The surface of the antibiotic biosynthesis monooxygenase from Mucilaginibacter posed a mixed chemical problem. Aliphatic and aromatic side chains, presented mainly by helices, lay close to acidic and basic groups. A binder had to cover the nonpolar patch while giving the neighboring charges polar partners or access to water.

Target sequence: MSISVVASLECRRDAGNVLSAELRKLVIASQKEDGCINCQVYQSQDQPSHFFIEEEWADDAMLKKHRQTRHYKYFTHILPALLNHPADVKVHKRLN

Starting nanobody (VHH) sequence: EVQLVESGGGLVQAGGSLRLSCVASGITLSGNLLAWYRQPPGNERDWVATIYRDRTSYADSVKGRFTVSRDNAKNTLYLQMNSLEPEDTATYYCWDSTAKIWGQGTLVTVSS

This is the structural model for those sequences.
Amino acid sequence: MSISVVASLECRRDAGNVLSAELRKLVIASQKEDGCINCQVYQSQDQPSHFFIEEEWADDAMLKKHRQTRHYKYFTHILPALLNHPADVKVHKRLN
Amino acid sequence: EVQLVESGGGLVQAGGSLRLSCVASGITLSGNLLAWYRQPPGNERDWVATIYRDRTSYADSVKGRFTVSRDNAKNTLYLQMNSLEPEDTATYYCWDSTAKIWGQGTLVTVSS
């Protein structure tokens, strides 16, 4: 049963380019992991400070392994300095 | 040539304080996403603190004891370490995310 993760991010007005660069690093590394079905990042066109991450992992074990990687931990370490608020991260079970 | 050079490490007794410096050359630190990491002997490199402009964040283990800051005029990143514990013994590295470069490290030894 696959696991979907959706994260909403709102960065400081001056941090959009930096957050975009860090998100690209995260996505590239995440896409190389076993169990990564999909990983995409989006920036809102109307609100450039708003970003979304959509991930799909083969199962809960693969998501847990992802969260132990150096690239994931690095991202969580730098992220609070770039955001106005803590990221809104929701984990879902895919129904289709 | 782009370099980050850490200094200020040394031997200090538990409860003491040290201030680490990281001087950049070949790049300007202002506006960059910067961090301190440390590597305890025989262990992996651990995150300590991050700074971006006026925002900072810290690992739980150092929160309230360590302060990251920078001086843009001196192109230098600092780590003020107070109330040092033996568990803080490590080689400390600065990291510039924009330049993707590590310093050589400075050793901090905290004796009990």
């Amino acid at each position: 049963m696959s696991i979907s993760v959706v994260a909403s991010l709102e960065c400081r007005r001056d941090a959009g380019n930096v957050l975009s660069a860090e998100l690209r690093k995260l996505v590239i590394a995440s896409q190389k992991e076993d169990g990564c079905i999909n990983c995409q990042v989006y920036q809102s066109q109307d609100q450039p400070s708003h970003f979304f991450i959509e991930e799909e992992w083969a199962d809960d074990a693969m998501l847990k392994k992802h969260r132990q990687t150096r690239h994931y931990k690095y991202f969580t370490h730098i992220l609070p300095a770039l955001l106005n608020h803590p990221a809104d991260v929701k984990v879902h079970k895919r129904l289709n | 040539e782009v370099q980050l050079v850490e200094s200020g490490g040394g031997l200090v007794q538990a409860g003491g304080s040290l201030r680490l410096s990281c001087v950049a050359s070949g790049i300007t630190l202002s506006g960059n996403l910067l961090a301190w990491y440390r590597q305890p002997p025989g262990n992996e490199r651990d995150w300590v603190a991050t700074i971006y402009r006026d925002r900072t964040s810290y690992a739980d283990s150092v929160k309230g004891r360590f302060t990251v800051s920078r001086d843009n005029a001196k192109n230098t990143l600092y780590l003020q370490m107070n109330s040092l514990e033996p568990e803080d013994t490590a080689t400390y590295y600065c990291w510039d995310s924009t330049a993707k470069i590590w310093g050589q490290g400075t050793l901090v030894t905290v004796s009990s």

All structures and binding outcomes described here were computational predictions, and none was measured. Residues were numbered sequentially along each chain, not by an antibody numbering scheme.

In the starting model, binder L33 (CDR1) and Y52 (CDR2) covered the nonpolar patch around target V18 and L82. Binder R53 and D54 paired with target D14 and R12, respectively, while CDR3 met target E22, K25 and Y74. Each mutant was made from, and compared with, the best design so far.

## Mutant 1: L33A+S97A

The annotation for L33A+S97A was strongly affinity-reducing, as predicted against the starting design. Binder L33 had rested against target V18, E22, I78 and L82, and S97 in CDR3 had hydrogen-bonded to target E22, K25 and Y74. The mutant could not be placed reliably on the target. Alanine removed both nonpolar bulk and a hydroxyl, and either loss could have been responsible.

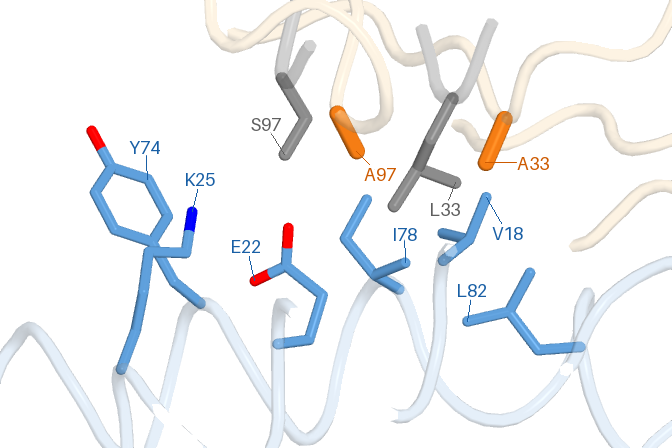
L33A+S97A near target V18, E22, K25, Y74, I78 and L82, with old side chains in gray, new ones in orange and target residues in blue. In every panel, a dashed line is a polar contact in that particular model; the description keeps to bonds found in a majority of the models.

## Mutant 2: L33M

For the L33M variant, binding was expected to be much weaker than that of the starting design. No dependable complex emerged once the leucine facing target V18, I78 and L82 was replaced. Methionine is similarly hydrophobic but longer, unbranched and more flexible, which suggested that this patch selected for shape as well as hydrophobicity.

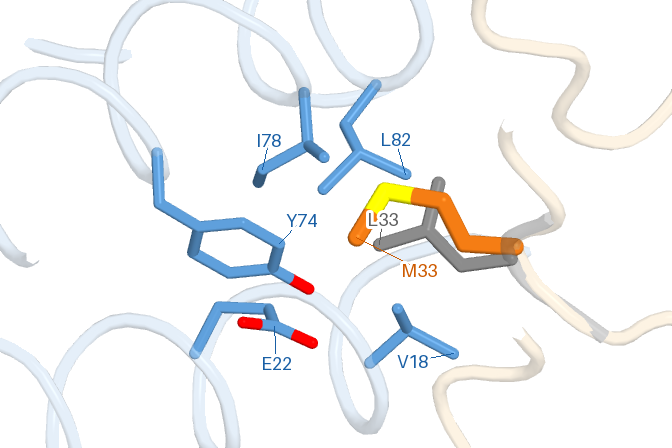
L33M, overlaid on the earlier pose, near target V18, E22, I78 and L82.

## Mutant 3: L33K+Y52H

The predicted reading of L33K+Y52H was a large loss in affinity. Binder Y52 had lain against target A15, V18 and L82, sharing the last two with L33, and had hydrogen-bonded to the backbone of target D14. The mutant's binding geometry was uncertain. A charge at 33 and a smaller, more polar ring at 52 both seemed ill suited to this nonpolar surface, although their effects could not be separated.

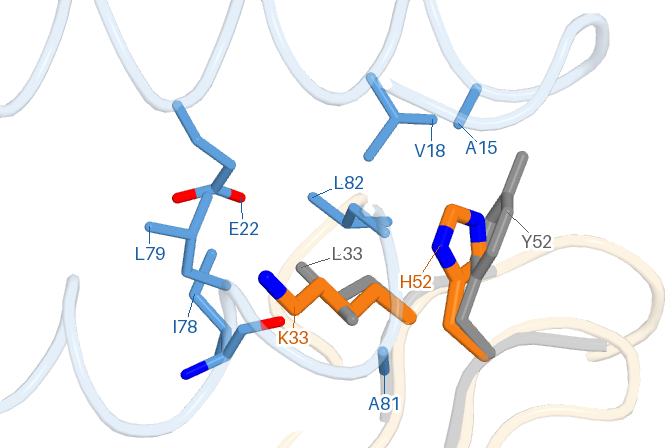
L33K+Y52H, overlaid on the earlier pose, near target A15, V18, E22, I78 and L82.

## Mutant 4: T98K

As a result of T98K, computed affinity held, and the starting design was kept. Neither threonine nor lysine at this CDR3 position touched the target consistently, so the added charge probably remained in solvent. Elsewhere, binder L33 lost contact with target E22, and hydrogen bonds from binder R55 to the target P80 backbone and from S97 to target K25 disappeared without evident cost.

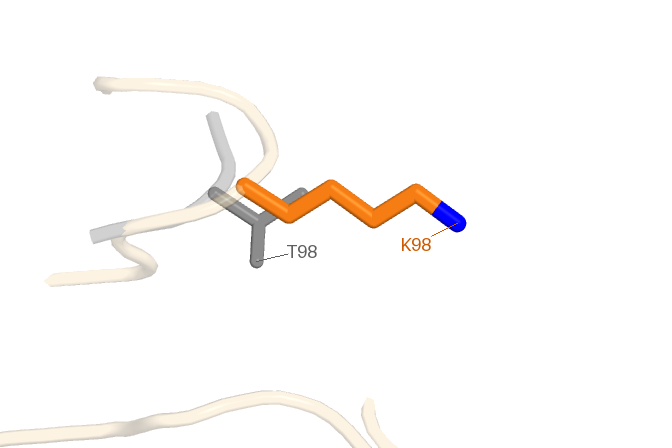
T98K, with no target residue close enough to be drawn.

## Mutant 5: R53G+S97N

Relative to the best design so far, R53G+S97N was predicted to strongly disfavor complex formation. Binder R53 had contacted target R12 and formed a salt bridge with target D14, neither of which a glycine could reproduce through a side chain. Asparagine remained polar but may have been too large for the serine's place among target E22, K25 and Y74. With no reliable complex to inspect, the loss could not be assigned to either mutation.

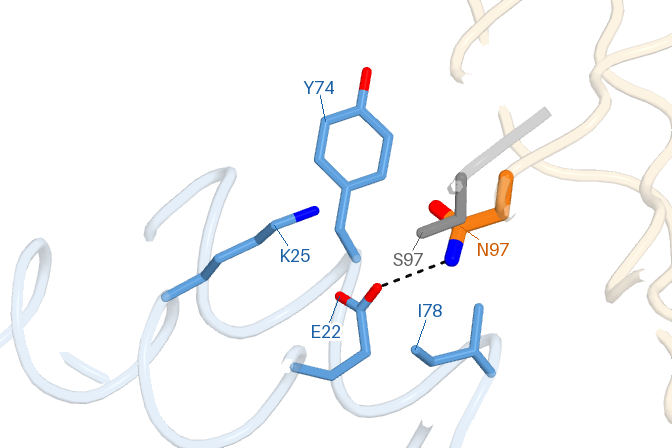
S97N near target E22, K25, Y74 and I78.

## Mutant 6: Y52W

Taken on its own, Y52W appeared binding-neutral in the prediction and was not adopted at this point. Tryptophan gave up the tyrosine's hydrogen bond to the target D14 backbone, but it preserved contact with target A15, V18 and L82 and also lay against R12 and D14. The broader ring plausibly made up for the missing bond.

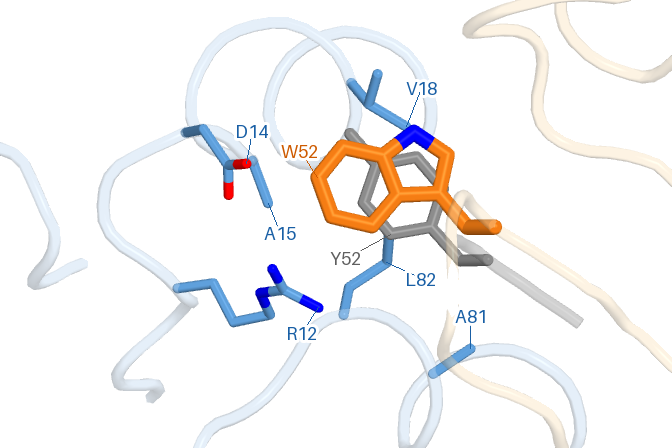
Y52W near target R12, D14, A15, V18 and L82.

## Mutant 7: T50F+S97E

T50F+S97E was annotated as affinity-reducing in the prediction. Binder T50, in CDR2, had hydrogen-bonded to the backbone of target H77 and rested on I78. Phenylalanine could not make that bond and needed more room, while glutamate at 97 might have repelled target E22 despite the nearby K25. These remained conjectures, because the mutant had no well-defined binding mode.

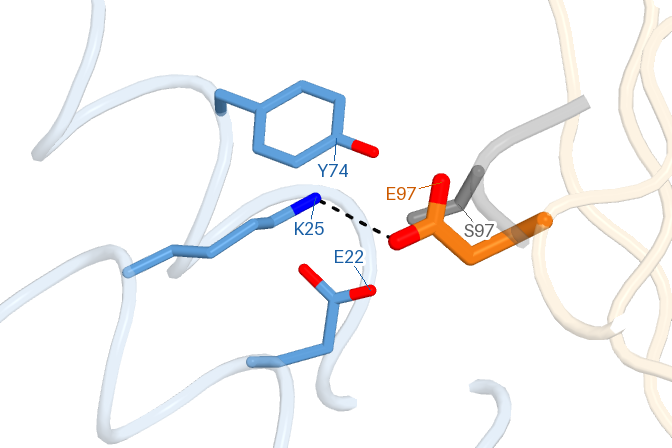
S97E near target E22, K25 and Y74.

## Mutant 8: R53E

Binding of the R53E variant was expected to be far weaker than that of the best design so far. The arginine had been paired with target D14, and the glutamate mutant found no convincing placement. The charge reversal probably turned attraction into repulsion, which the neighboring target R12 did not appear to offset.

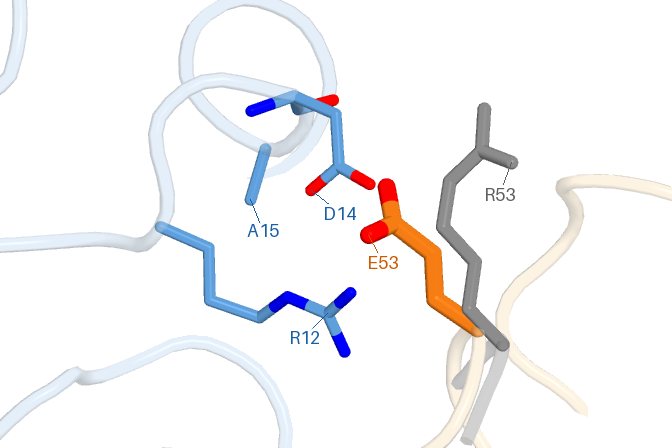
R53E, overlaid on the earlier pose, near target R12, D14 and A15.

## Mutant 9: T28S+T98N

For T28S+T98N, the prediction read as no real difference in affinity, and neither mutation was kept. Binder positions 28 (CDR1) and 98 (CDR3) lacked persistent target contacts both before and after. Exchanging small polar residues outside the contact surface would be expected to matter little.

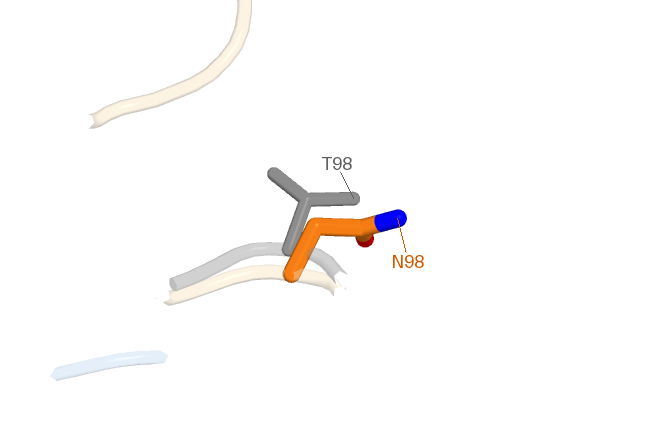
T98N, with no target residue within drawing range.

## Mutant 10: Y52A+R55Y

With Y52A+R55Y, predicted affinity decreased sharply. Binder R55, in CDR2, had hydrogen-bonded to the backbone of target P80 and L83 and lain against A81 and R12, despite sharing the latter's positive charge. The mutant could not be positioned with confidence. Removing the ring at 52 probably uncovered target A15, V18 and L82, but a contribution from Y55 could not be excluded.

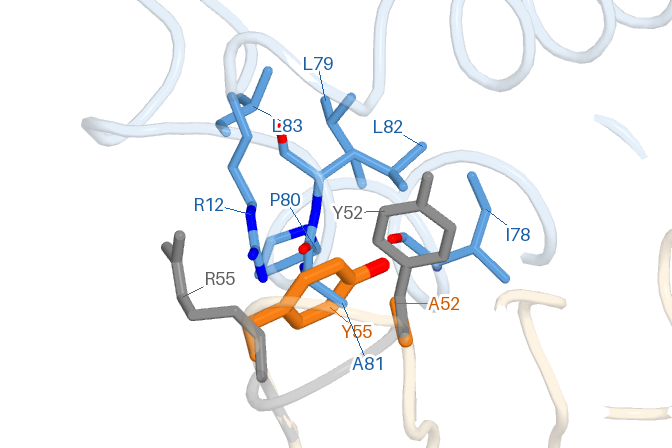
Y52A+R55Y, overlaid on the earlier pose, near target R12, P80, A81, L82 and L83.

## Mutant 11: R55W

Compared with the best design so far, R55W seemed to leave predicted complex formation unaffected and was not retained. Tryptophan contacted only target R12, giving up A81 and both backbone hydrogen bonds. Also lost were the binder D54 salt bridge to target R12, the binder R53 packing against target D14 and the binder W95 hydrogen bond to target Y74. Relief of the repulsion between the two arginines may have balanced these losses.

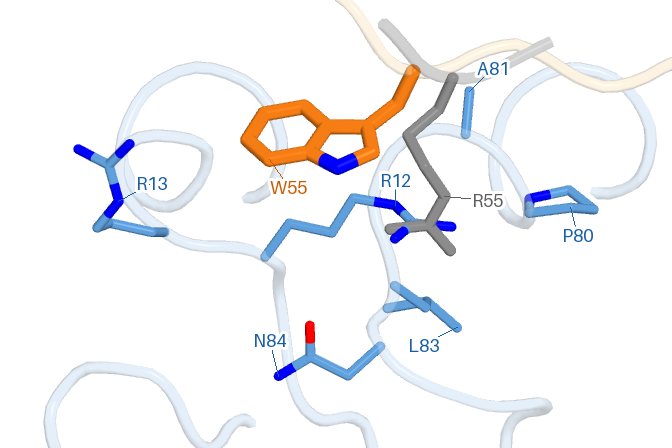
R55W near target R12, P80, A81 and L83.

## Mutant 12: S57I

By itself, S57I appeared to favor binding in the prediction, and this mutant became the best design so far. The CDR2 serine had only grazed target H77 and P80, whereas isoleucine packed against P80. A larger aliphatic side chain suited the nonpolar proline ring and probably extended the buried surface.

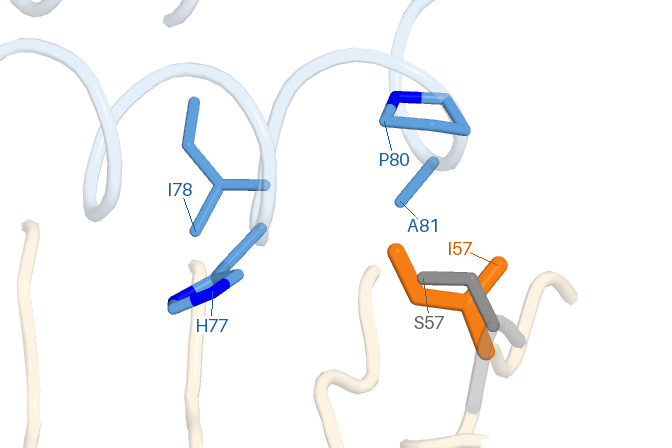
S57I near target H77, I78, P80 and A81.

## Mutant 13: Y52W+K100D

The computed annotation for Y52W+K100D, added to S57I, was strongly affinity-enhancing, and both mutations were carried forward. Binder W52 again spanned target R12, D14, A15, V18 and L82, replacing a tyrosine that here had hydrogen-bonded to R12 and to the D14 backbone. Binder K100, in CDR3, had lain against target K25, whereas D100 made no lasting contact. The binder's framework residues Y37 and W102 gained contacts with target H77 and Y74, respectively, while W95 and S97 lost their hydrogen bonds to Y74.

Removing a lysine from beside another lysine was a plausible benefit, especially as Y52W had been neutral earlier. However, K100D was never tested alone and the background now included I57, so the gain belonged to the pair.

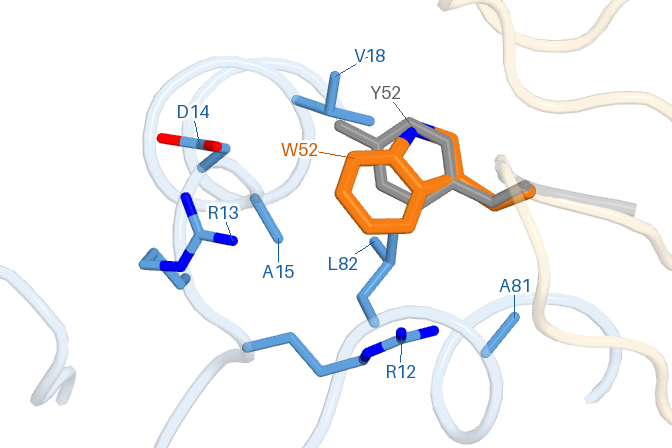
Y52W near target R12, D14, A15, V18 and L82.

## Mutant 14: L33F+R55Y

For the L33F+R55Y variant, weaker binding was expected than for the best design so far. Binder F33 reached the same target residues as leucine (V18, E22, I78 and L82), and Y55 contacted target R12 and A81 without the arginine's backbone hydrogen bonds. Binder I57 gained contact with target I78, but S97 lost its hydrogen bonds to target E22 and K25. The bulkier ring at 33 may have displaced CDR3, although neither mutation was isolated.

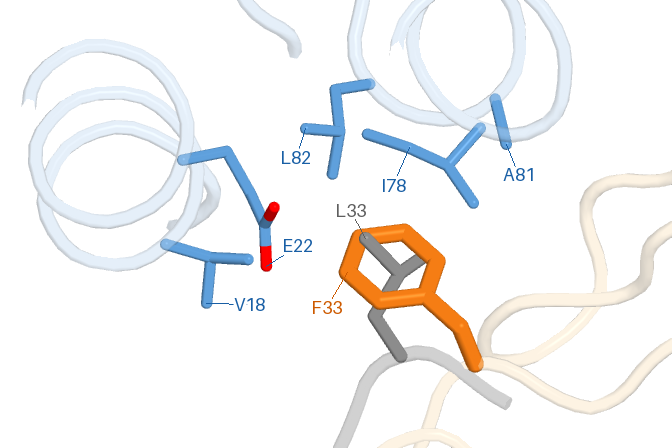
L33F near target V18, E22, I78, A81 and L82.

## Mutant 15: L33V+W52E

The reading for L33V+W52E was a probable large loss in predicted affinity. Both binder residues had covered target V18 and L82, and no credible complex remained after their replacement. Valine has a shorter reach than leucine, and glutamate would have put a negative charge beside the nonpolar patch and target D14. Either could have undermined the interface.

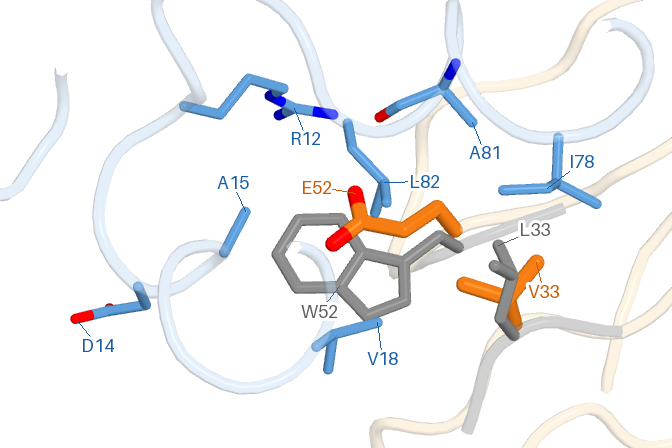
L33V+W52E, overlaid on the earlier pose, near target R12, D14, A15, V18, I78 and L82.

## Mutant 16: N32R

As a result of N32R, predicted affinity increased, and the mutation was carried forward. Neither asparagine nor arginine at this CDR1 position contacted the target consistently. Instead, binder T98 gained side-chain and backbone hydrogen bonds to target E22, while S97 lost one of its bonds to target K25. The effect was presumably indirect, perhaps through loop conformation, but the contacts did not establish how it arose.

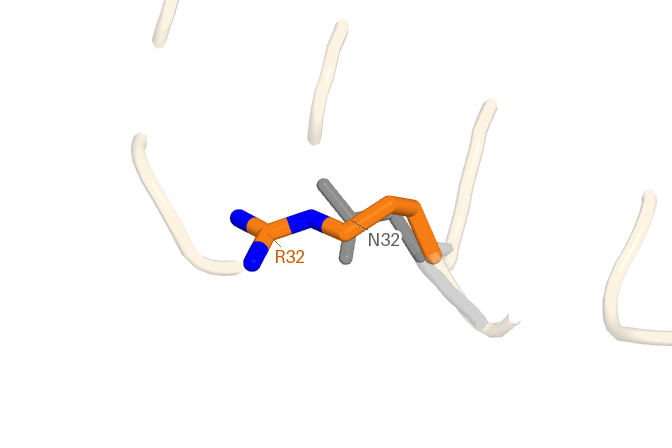
N32R, with no target residue near enough to be shown.

## Mutant 17: W95Y

Relative to the best design so far, W95Y was predicted to disfavor complex formation markedly. Binder W95, in CDR3, had packed against target Y74, whereas tyrosine only brushed Y74 and K25. Both T98 hydrogen bonds to target E22 also disappeared. The larger indole ring seemed necessary to reach Y74 and may also have supported the loop.

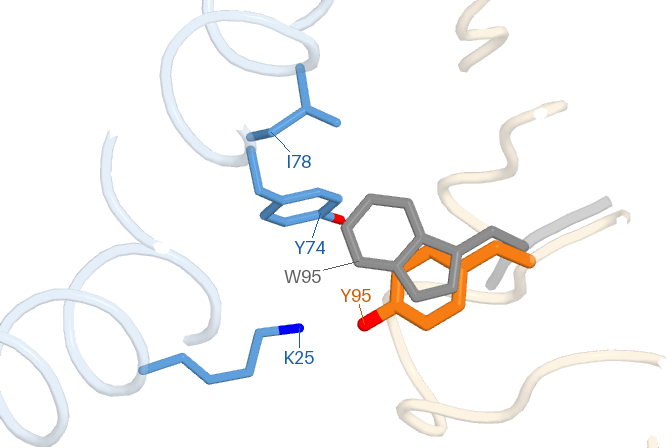
W95Y near target K25, Y74 and I78.

## Mutant 18: G31D+R55I

Taken together, G31D+R55I appeared binding-neutral in the prediction, and the pair was not adopted. Binder G31, in CDR1, had marginal contact with target V18, and aspartate had no stable contact. Binder I55 rested against target R12 and A81 but lacked the arginine's backbone hydrogen bonds, and the binder D54 salt bridge to R12 was lost. As with R55W, reduced charge repulsion may have compensated.

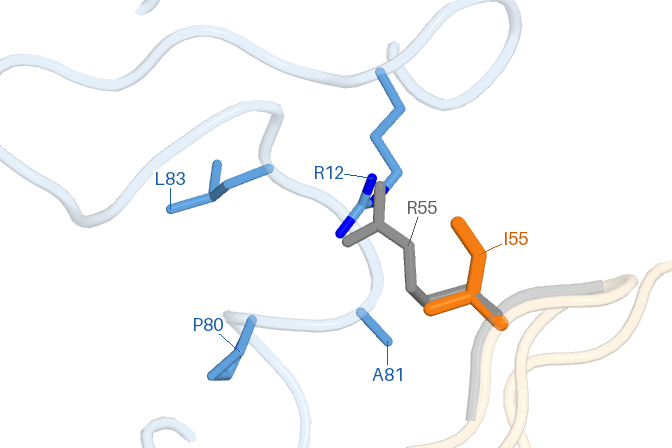
R55I near target R12, P80, A81 and L83.

## Final design and preferences of the target

The best design overall was mutant 16, carrying N32R+Y52W+S57I+K100D. It had a confidently modelled interface and was predicted to bind far better than the starting nanobody.

Final sequence: EVQLVESGGGLVQAGGSLRLSCVASGITLSGRLLAWYRQPPGNERDWVATIWRDRTIYADSVKGRFTVSRDNAKNTLYLQMNSLEPEDTATYYCWDSTADIWGQGTLVTVSS

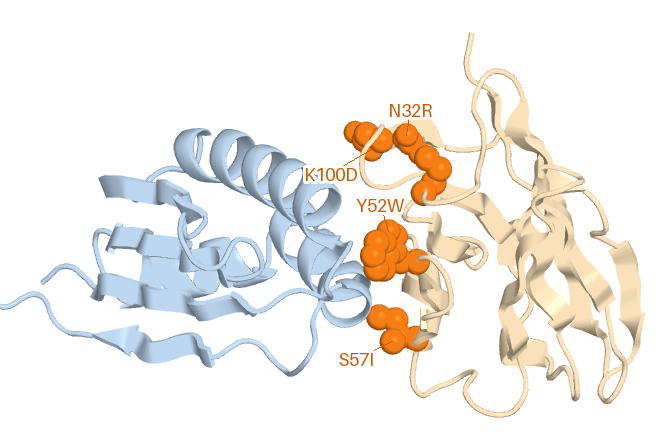
The final complex, with the target in pale blue, the binder in pale orange and side chains that differ from the start as orange spheres.

The predictions favored a closely fitted nonpolar center: leucine at binder position 33 against target V18, I78 and L82, and a large aromatic residue at 52 over target A15 and L82. They also favored tryptophan at 95 against target Y74 and isoleucine at 57 against target P80. In the final model, binder Y37, W47, T50 and W102 added contacts along the target helix bearing Y74, H77 and I78.

At the polar rim, the predictions favored arginine at binder position 53 opposite target D14, and the small hydroxyl residues S97 and T98 hydrogen-bonded to target E22. Serine was only ever replaced alongside another mutation, and T98 was replaceable before it gained those bonds. Arginine at 32 was favored without direct contact, and aspartate at 100 was favored in combination with W52. Position 55 tolerated tryptophan or isoleucine, and the D54 salt bridge appeared dispensable in those mutants.

The clearest changes to avoid, according to the predictions, were methionine at 33, an acid at 53 and a smaller ring at 95. Paired mutations further argued against other departures from leucine at 33, small or polar residues at 52, and phenylalanine at 50 together with glutamate at 97.